# Side-chain preferences of a minibinder against a Bacteroides luti glyoxylase

A tyrosine in a long loop marked the binding site on the target, the glyoxylase (beta-lactamase superfamily II) of Bacteroides luti. A 76-residue minibinder met this loop-rich surface mainly through its second and third helices. All structures and binding effects described here were computed and await experimental confirmation.

Target sequence: MDLYYKMLKIDTIVNSIFNSNTYIISDTKSSDAWLVDCGDLEPILTGLEKRQLELKGIFITHTHFDHIYGLNKITKEYPETIIYTSEVGVDALSDSKLNLSKYHEMPFVYEGCNDVVCKEGDNIKLFSEVDMQVIETPGHNPSCLSFYIPIQNVIFTGDSLIPGIKTVTYFPKSNKTLAKESEVKIMHLCNQFTIVHPGHNESILLKYLKG

Starting binder: MEHLEFLKEFFRKFRKRIRSISSKEEKKRMANALQEMFDEYPENPDDLSDEEIKFLIKFYRENYYFYRKFSKRNER

Each mutant was made from the current lead, initially the starting binder. Residues belong to the binder unless labelled as the target's.

(1) Q35L+F38Y+I53E+Y67F altered both helices. Q35 had hydrogen-bonded to the backbone of target K166, while F38 lay against target Y170, I53 against target Y103 and P172, and Y67 against target I165. The mutant was predicted to engage the target far less strongly than the starting binder. The pose shifted, and E53 paired with target K97. A charge may have suited the original nonpolar contact poorly, although its effect was not isolated.

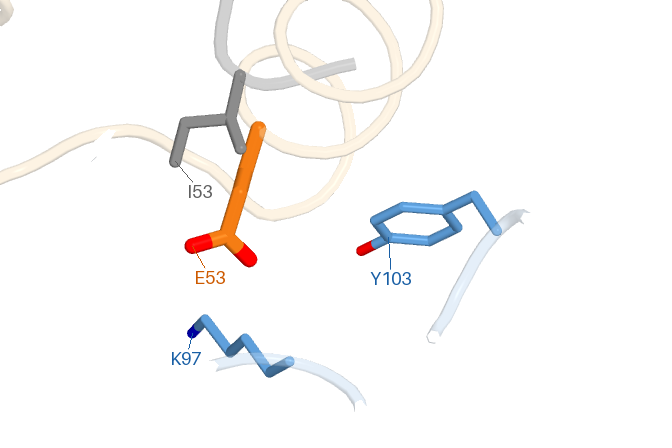
I53E near target K97 and Y103, with the old binder laid onto the new pose, the old side chain gray, the new one orange and target residues blue. These views use one predicted model apiece and draw its polar contacts as dashes; the text follows the consensus of the predictions, so the two can differ.

(2) In K28Y+I57V+Y60H+Y64M, only K28 had lacked a steady partner. I57 and Y60 had shared target F18 and F171, and both tyrosines had touched target H200. Predicted binding improved, and the mutant became the current lead. V57 and H60 retained the two phenylalanine contacts, H60 hydrogen-bonded to target Y170, Y28 reached target G164, and D39 gained bonds to target T169. Smaller side chains on helix 3 perhaps let helix 2 settle closer.

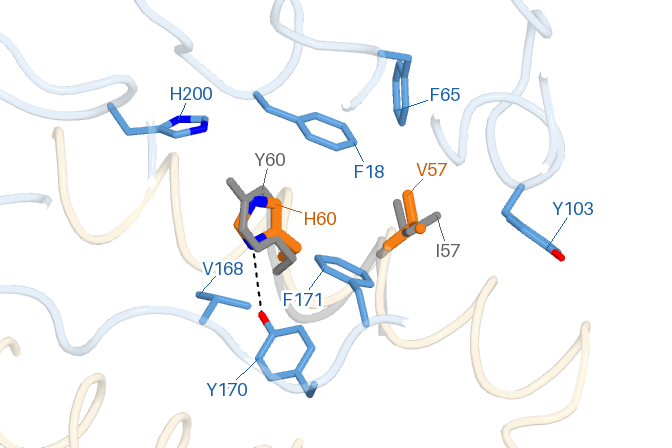
Y60H and I57V among target F18, F65, Y170, F171 and H200.

(3) I53A+K54E+N74Q changed two residues resting on target Y103, plus a loosely engaged tail position. The computed verdict on binding was unfavorable. A53 and E54 still touched that tyrosine, but position 53 lost target P172, suggesting that alanine was too short to bridge the two rings.

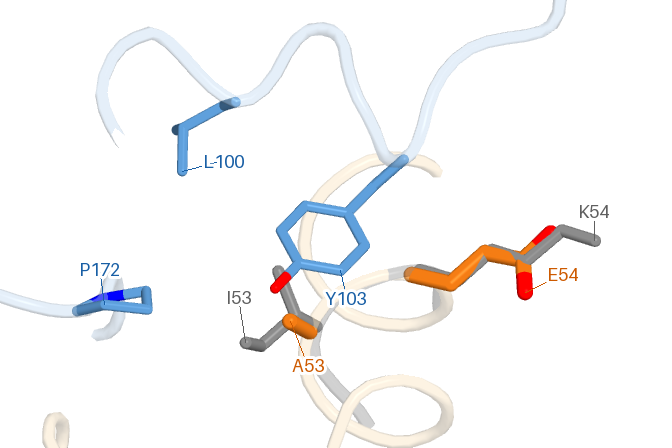
I53A and K54E beside target L100, Y103 and P172.

(4) P45S+L48V+N74G replaced loop residues that had only grazed the target, the first two near its P172. The mutant bound less strongly than the current lead in the prediction. None of the replacements made a firm contact, and D39 lost its bond to the backbone of target Y170. Greater loop flexibility was one possible cause.

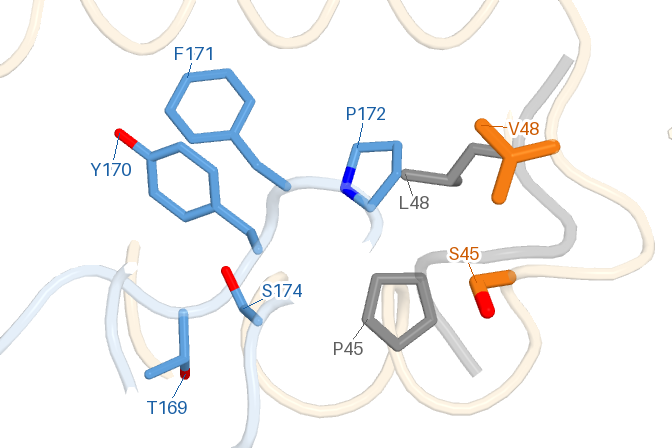
P45S and L48V near target Y170, F171 and P172.

(5) K54H+R76M exchanged a lysine lying on target Y103 and an unengaged terminal arginine. Modelled binding roughly held, and the current lead was kept. H54 preserved the contact, so the lysine's charge appeared dispensable.

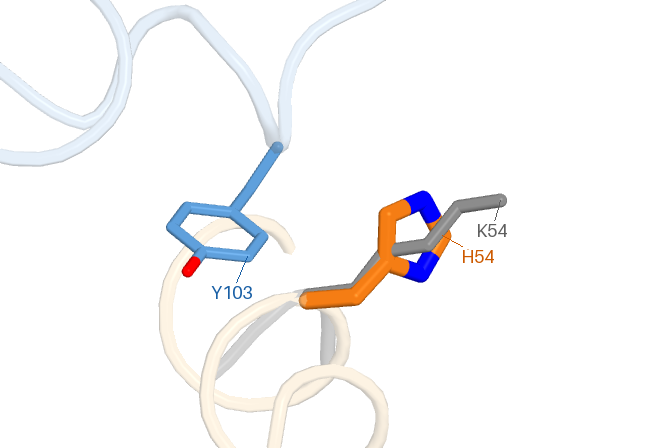
K54H beside target Y103.

(6) E36R+D46I+R68Y replaced three charged residues. E36 had formed a salt bridge with target K166, D46 had bonded to the backbone of target K173, and R68 to target N21 and N201. The predicted effect on binding was unfavorable. R36 and I46 found no steady partners, while Y68 lay on target V14 and N19 without hydrogen bonds. The lost polar interactions probably shared responsibility.

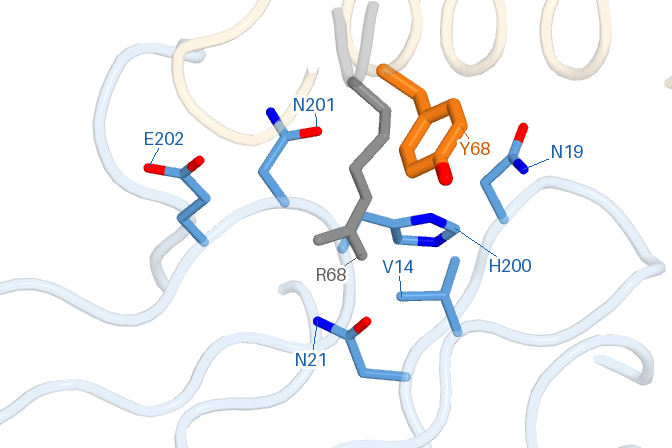
R68Y among target V14, N19, N21 and N201.

(7) D46W+I53F put aromatic rings where D46 had bonded to target K173 and I53 had bridged target Y103 and P172. The mutant was expected to engage the target far less strongly than the current lead. Both rings found contacts, W46 with target K97, L98, P172 and K173, but D39 lost its bonds to target T169 and Y170. The added bulk may have displaced helix 2.

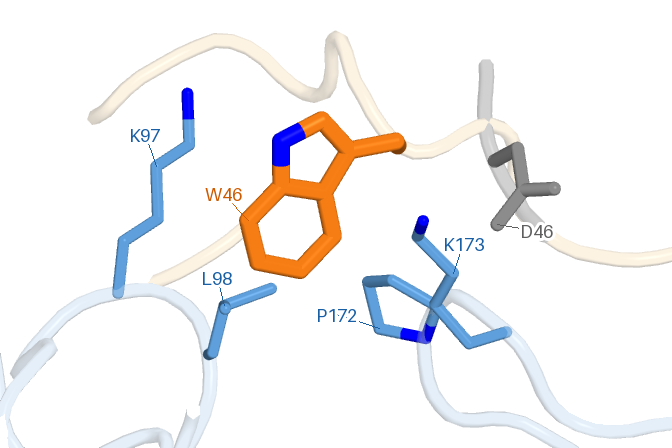
D46W among target K97, L98, P172 and K173.

(8) Q35I+R76Q changed the free terminus and a glutamine that had bonded to target K166 and touched target V168. Computed binding stayed about level, and neither mutation was retained at this step. I35 lay against both target residues, and N32 gained a bond to the backbone of target K166, plausibly compensating for the one removed.

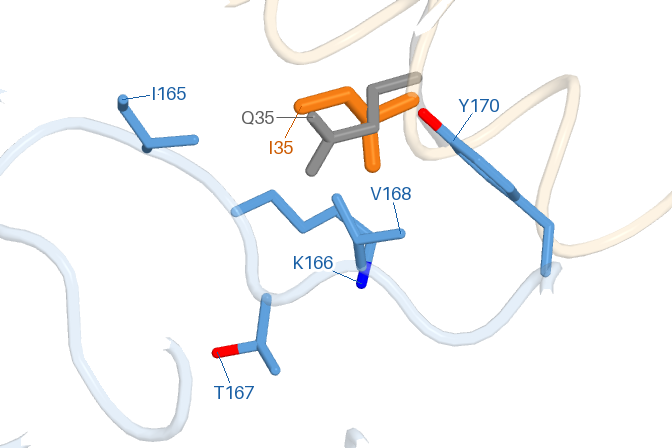
Q35I near target K166, V168 and Y170.

(9) N32V+Q35M+E36M+H60M made four polar positions hydrophobic. N32 had bonded to target G164, Q35 and E36 to target K166, and H60 to target Y170. The modelled verdict was strongly unfavorable. The three helix 2 replacements largely disengaged, and M60 touched target V168 and F171 without a hydrogen bond. This loop seemed to require some polar partners.

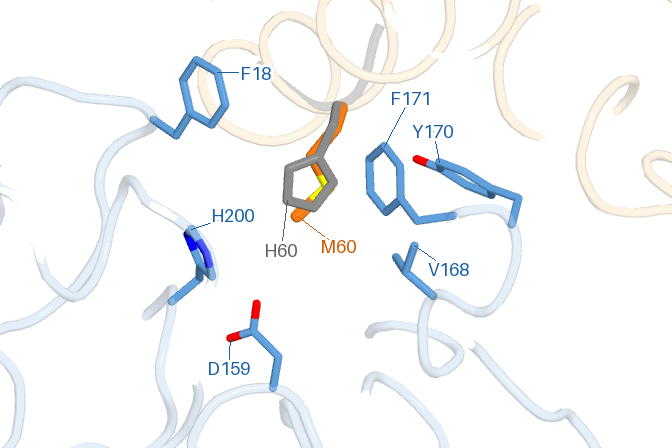
H60M among target F18, V168, Y170 and F171.

(10) F38H+P42V+V57S altered a contact with target Y170, an unengaged proline, and the valine seated on target F18, F65 and F171. Predicted engagement was far weaker than for the current lead. H38 and V42 both touched target Y170, but S57 only skimmed the aromatic cluster, probably being too small and polar for it.

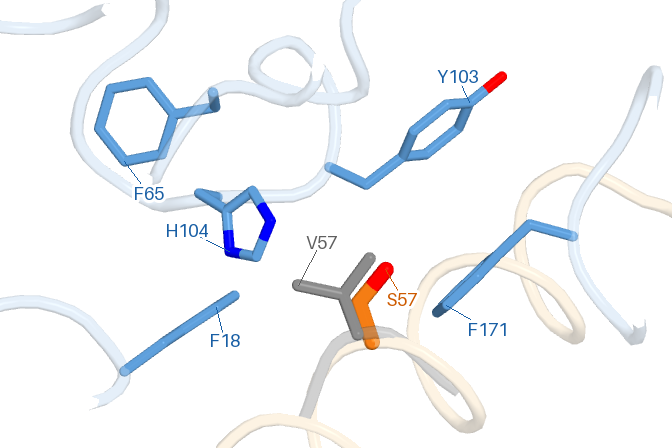
V57S among target F18, F65, Y103 and F171.

(11) L48T+S71K changed loop residues that had brushed target P172 and E202, respectively. Predicted binding worsened. K71 rested on target E202 without a salt bridge, T48 had no steady partner, and D39 lost a bond to target T169. These contacts did not identify the mutation responsible.

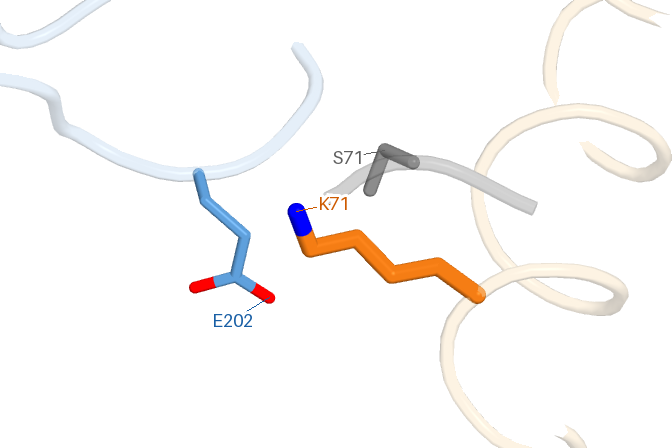
S71K beside target E202, with the old binder laid onto the new pose.

(12) P42K+Y67L replaced the unengaged proline and a tyrosine lying on target I165. The computed verdict was favorable, making this mutant the current lead. L67 kept that contact, K42 had no steady partner, and L48 and H60 gained contacts with target P172 and V168, respectively. Leucine may have matched the aliphatic surface better, although an indirect effect of P42K was also possible.

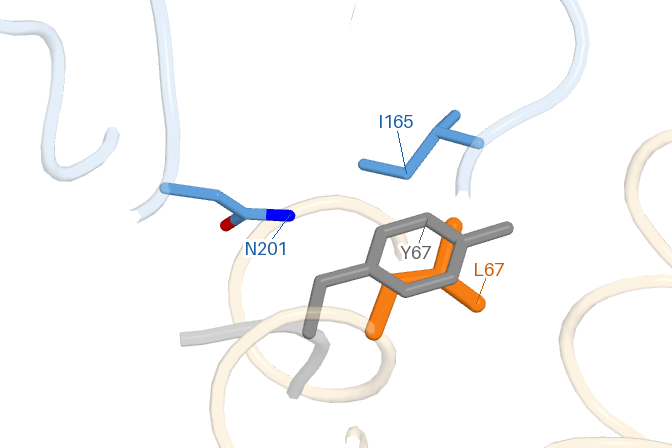
Y67L near target I165 and N201.

(13) F38M+P45L+L48F changed F38 on target Y170, L48 on target P172, and a proline skirting the same loop. The mutant was predicted to bind less strongly than the current lead. M38 and F48 kept those partners, but hydrogen bonds to target K173 and K176 disappeared, perhaps because larger side chains reshaped the binder's loop.

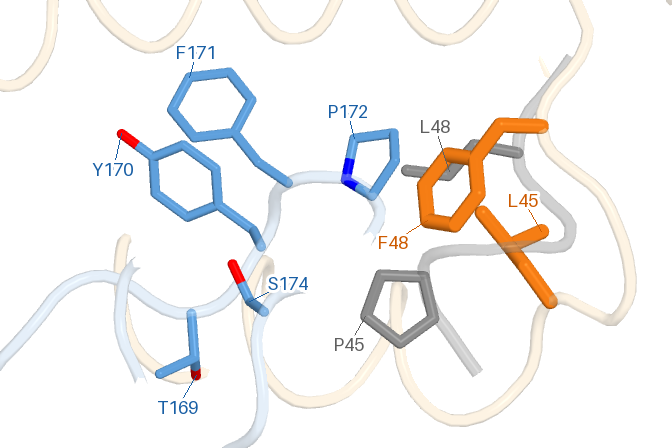
L48F and P45L near target Y170, P172 and S174.

(14) Q35I+F38L+N63L altered three residues around target Y170. Q35 and F38 had rested on it, N63 had scarcely reached it, and Q35 had also bonded to target K166. Modelled binding improved, and the mutant became the current lead. I35 lay on target K166 and V168, L38 kept target Y170, and L63 remained marginal. K24 gained a salt bridge to target E202, while Y28 reached target I165 and N201. Since Q35I had appeared neutral earlier, the gain probably involved at least one leucine.

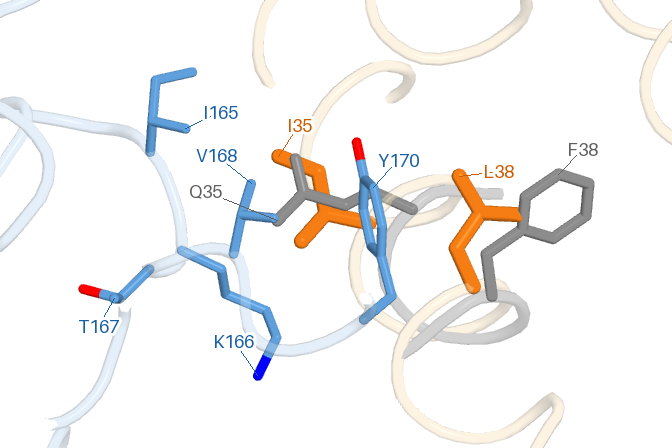
Q35I and F38L beside target K166, V168 and Y170.

(15) P45F+V57F+S71H enlarged the peripheral proline, the valine in the aromatic cluster, and a serine now bonded to target E202. The predicted verdict was unfavorable. F57 reached target Y103 and H104 but left target F65, and H71 made no hydrogen bond. Loop contacts with target P172 and K173 also vanished, consistent with crowding.

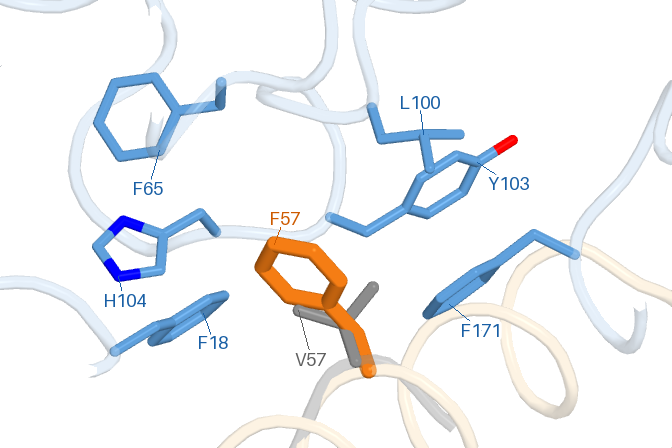
V57F among target F18, F65, Y103, H104 and F171.

(16) D39F+E75D changed a free tail residue and the aspartate bonded to target T169, Y170 and K176. Computed engagement was weaker than for the current lead. F39 lay against target T169 and K176, but made no hydrogen bonds. As D75 remained unengaged, their loss was the likely cause.

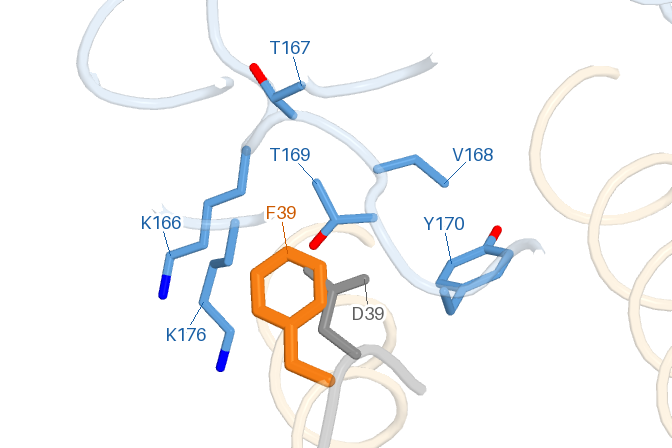
D39F near target T169, Y170 and K176.

(17) D46Q+H60F+L67Y replaced the hydrogen-bond partners of target K173 and Y170 and the leucine on target I165. Predicted binding worsened. Q46 and Y67 preserved their positions' contacts, whereas F60 stayed among the aromatic residues but lost target Y170. The missing hydrogen bond may have mattered, as may the return to tyrosine at position 67.

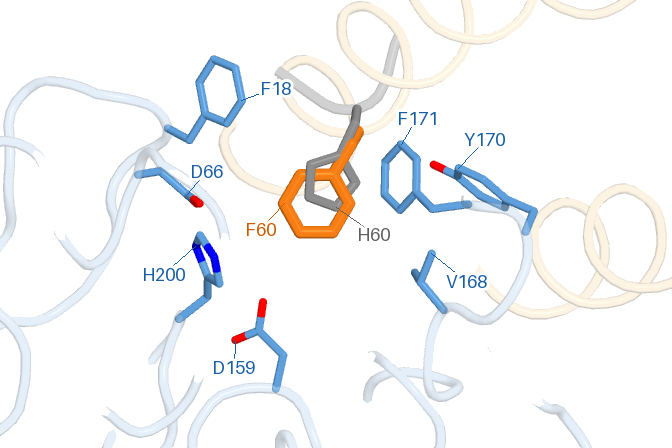
H60F among target F18, V168, Y170, F171 and H200.

The best design was mutant 14, which carried K28Y+Q35I+F38L+P42K+I57V+Y60H+N63L+Y64M+Y67L. It was predicted to bind far better than the starting binder, through a confidently modelled interface.

Final binder: MEHLEFLKEFFRKFRKRIRSISSKEEKYRMANALIEMLDEYKENPDDLSDEEIKFLVKFHRELMYFLRKFSKRNER

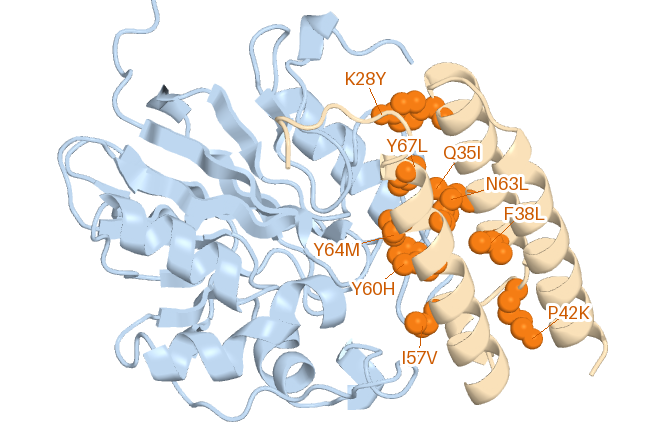
The final complex, with the target pale blue, the binder pale orange and side chains differing from the start as orange spheres.

Overall, the predictions favored moderately sized hydrophobic side chains framed by specific polar contacts, although mutations were always tested in combination. The nonpolar contacts came from valine at 57 against target F18, F65 and F171, isoleucine at 53 across target Y103 and P172, and aliphatic residues at 35, 38 and 67 against target V168, Y170 and I165. The favored polar partners were histidine at 60 and aspartate at 39 for target Y170 and T169, supported by N32, E36, D46 and R68. The predictions argued against trading these polar groups for hydrophobic ones, placing very small, polar or aromatic side chains at 53 or 57, and disturbing the binder's loop at P45 and L48.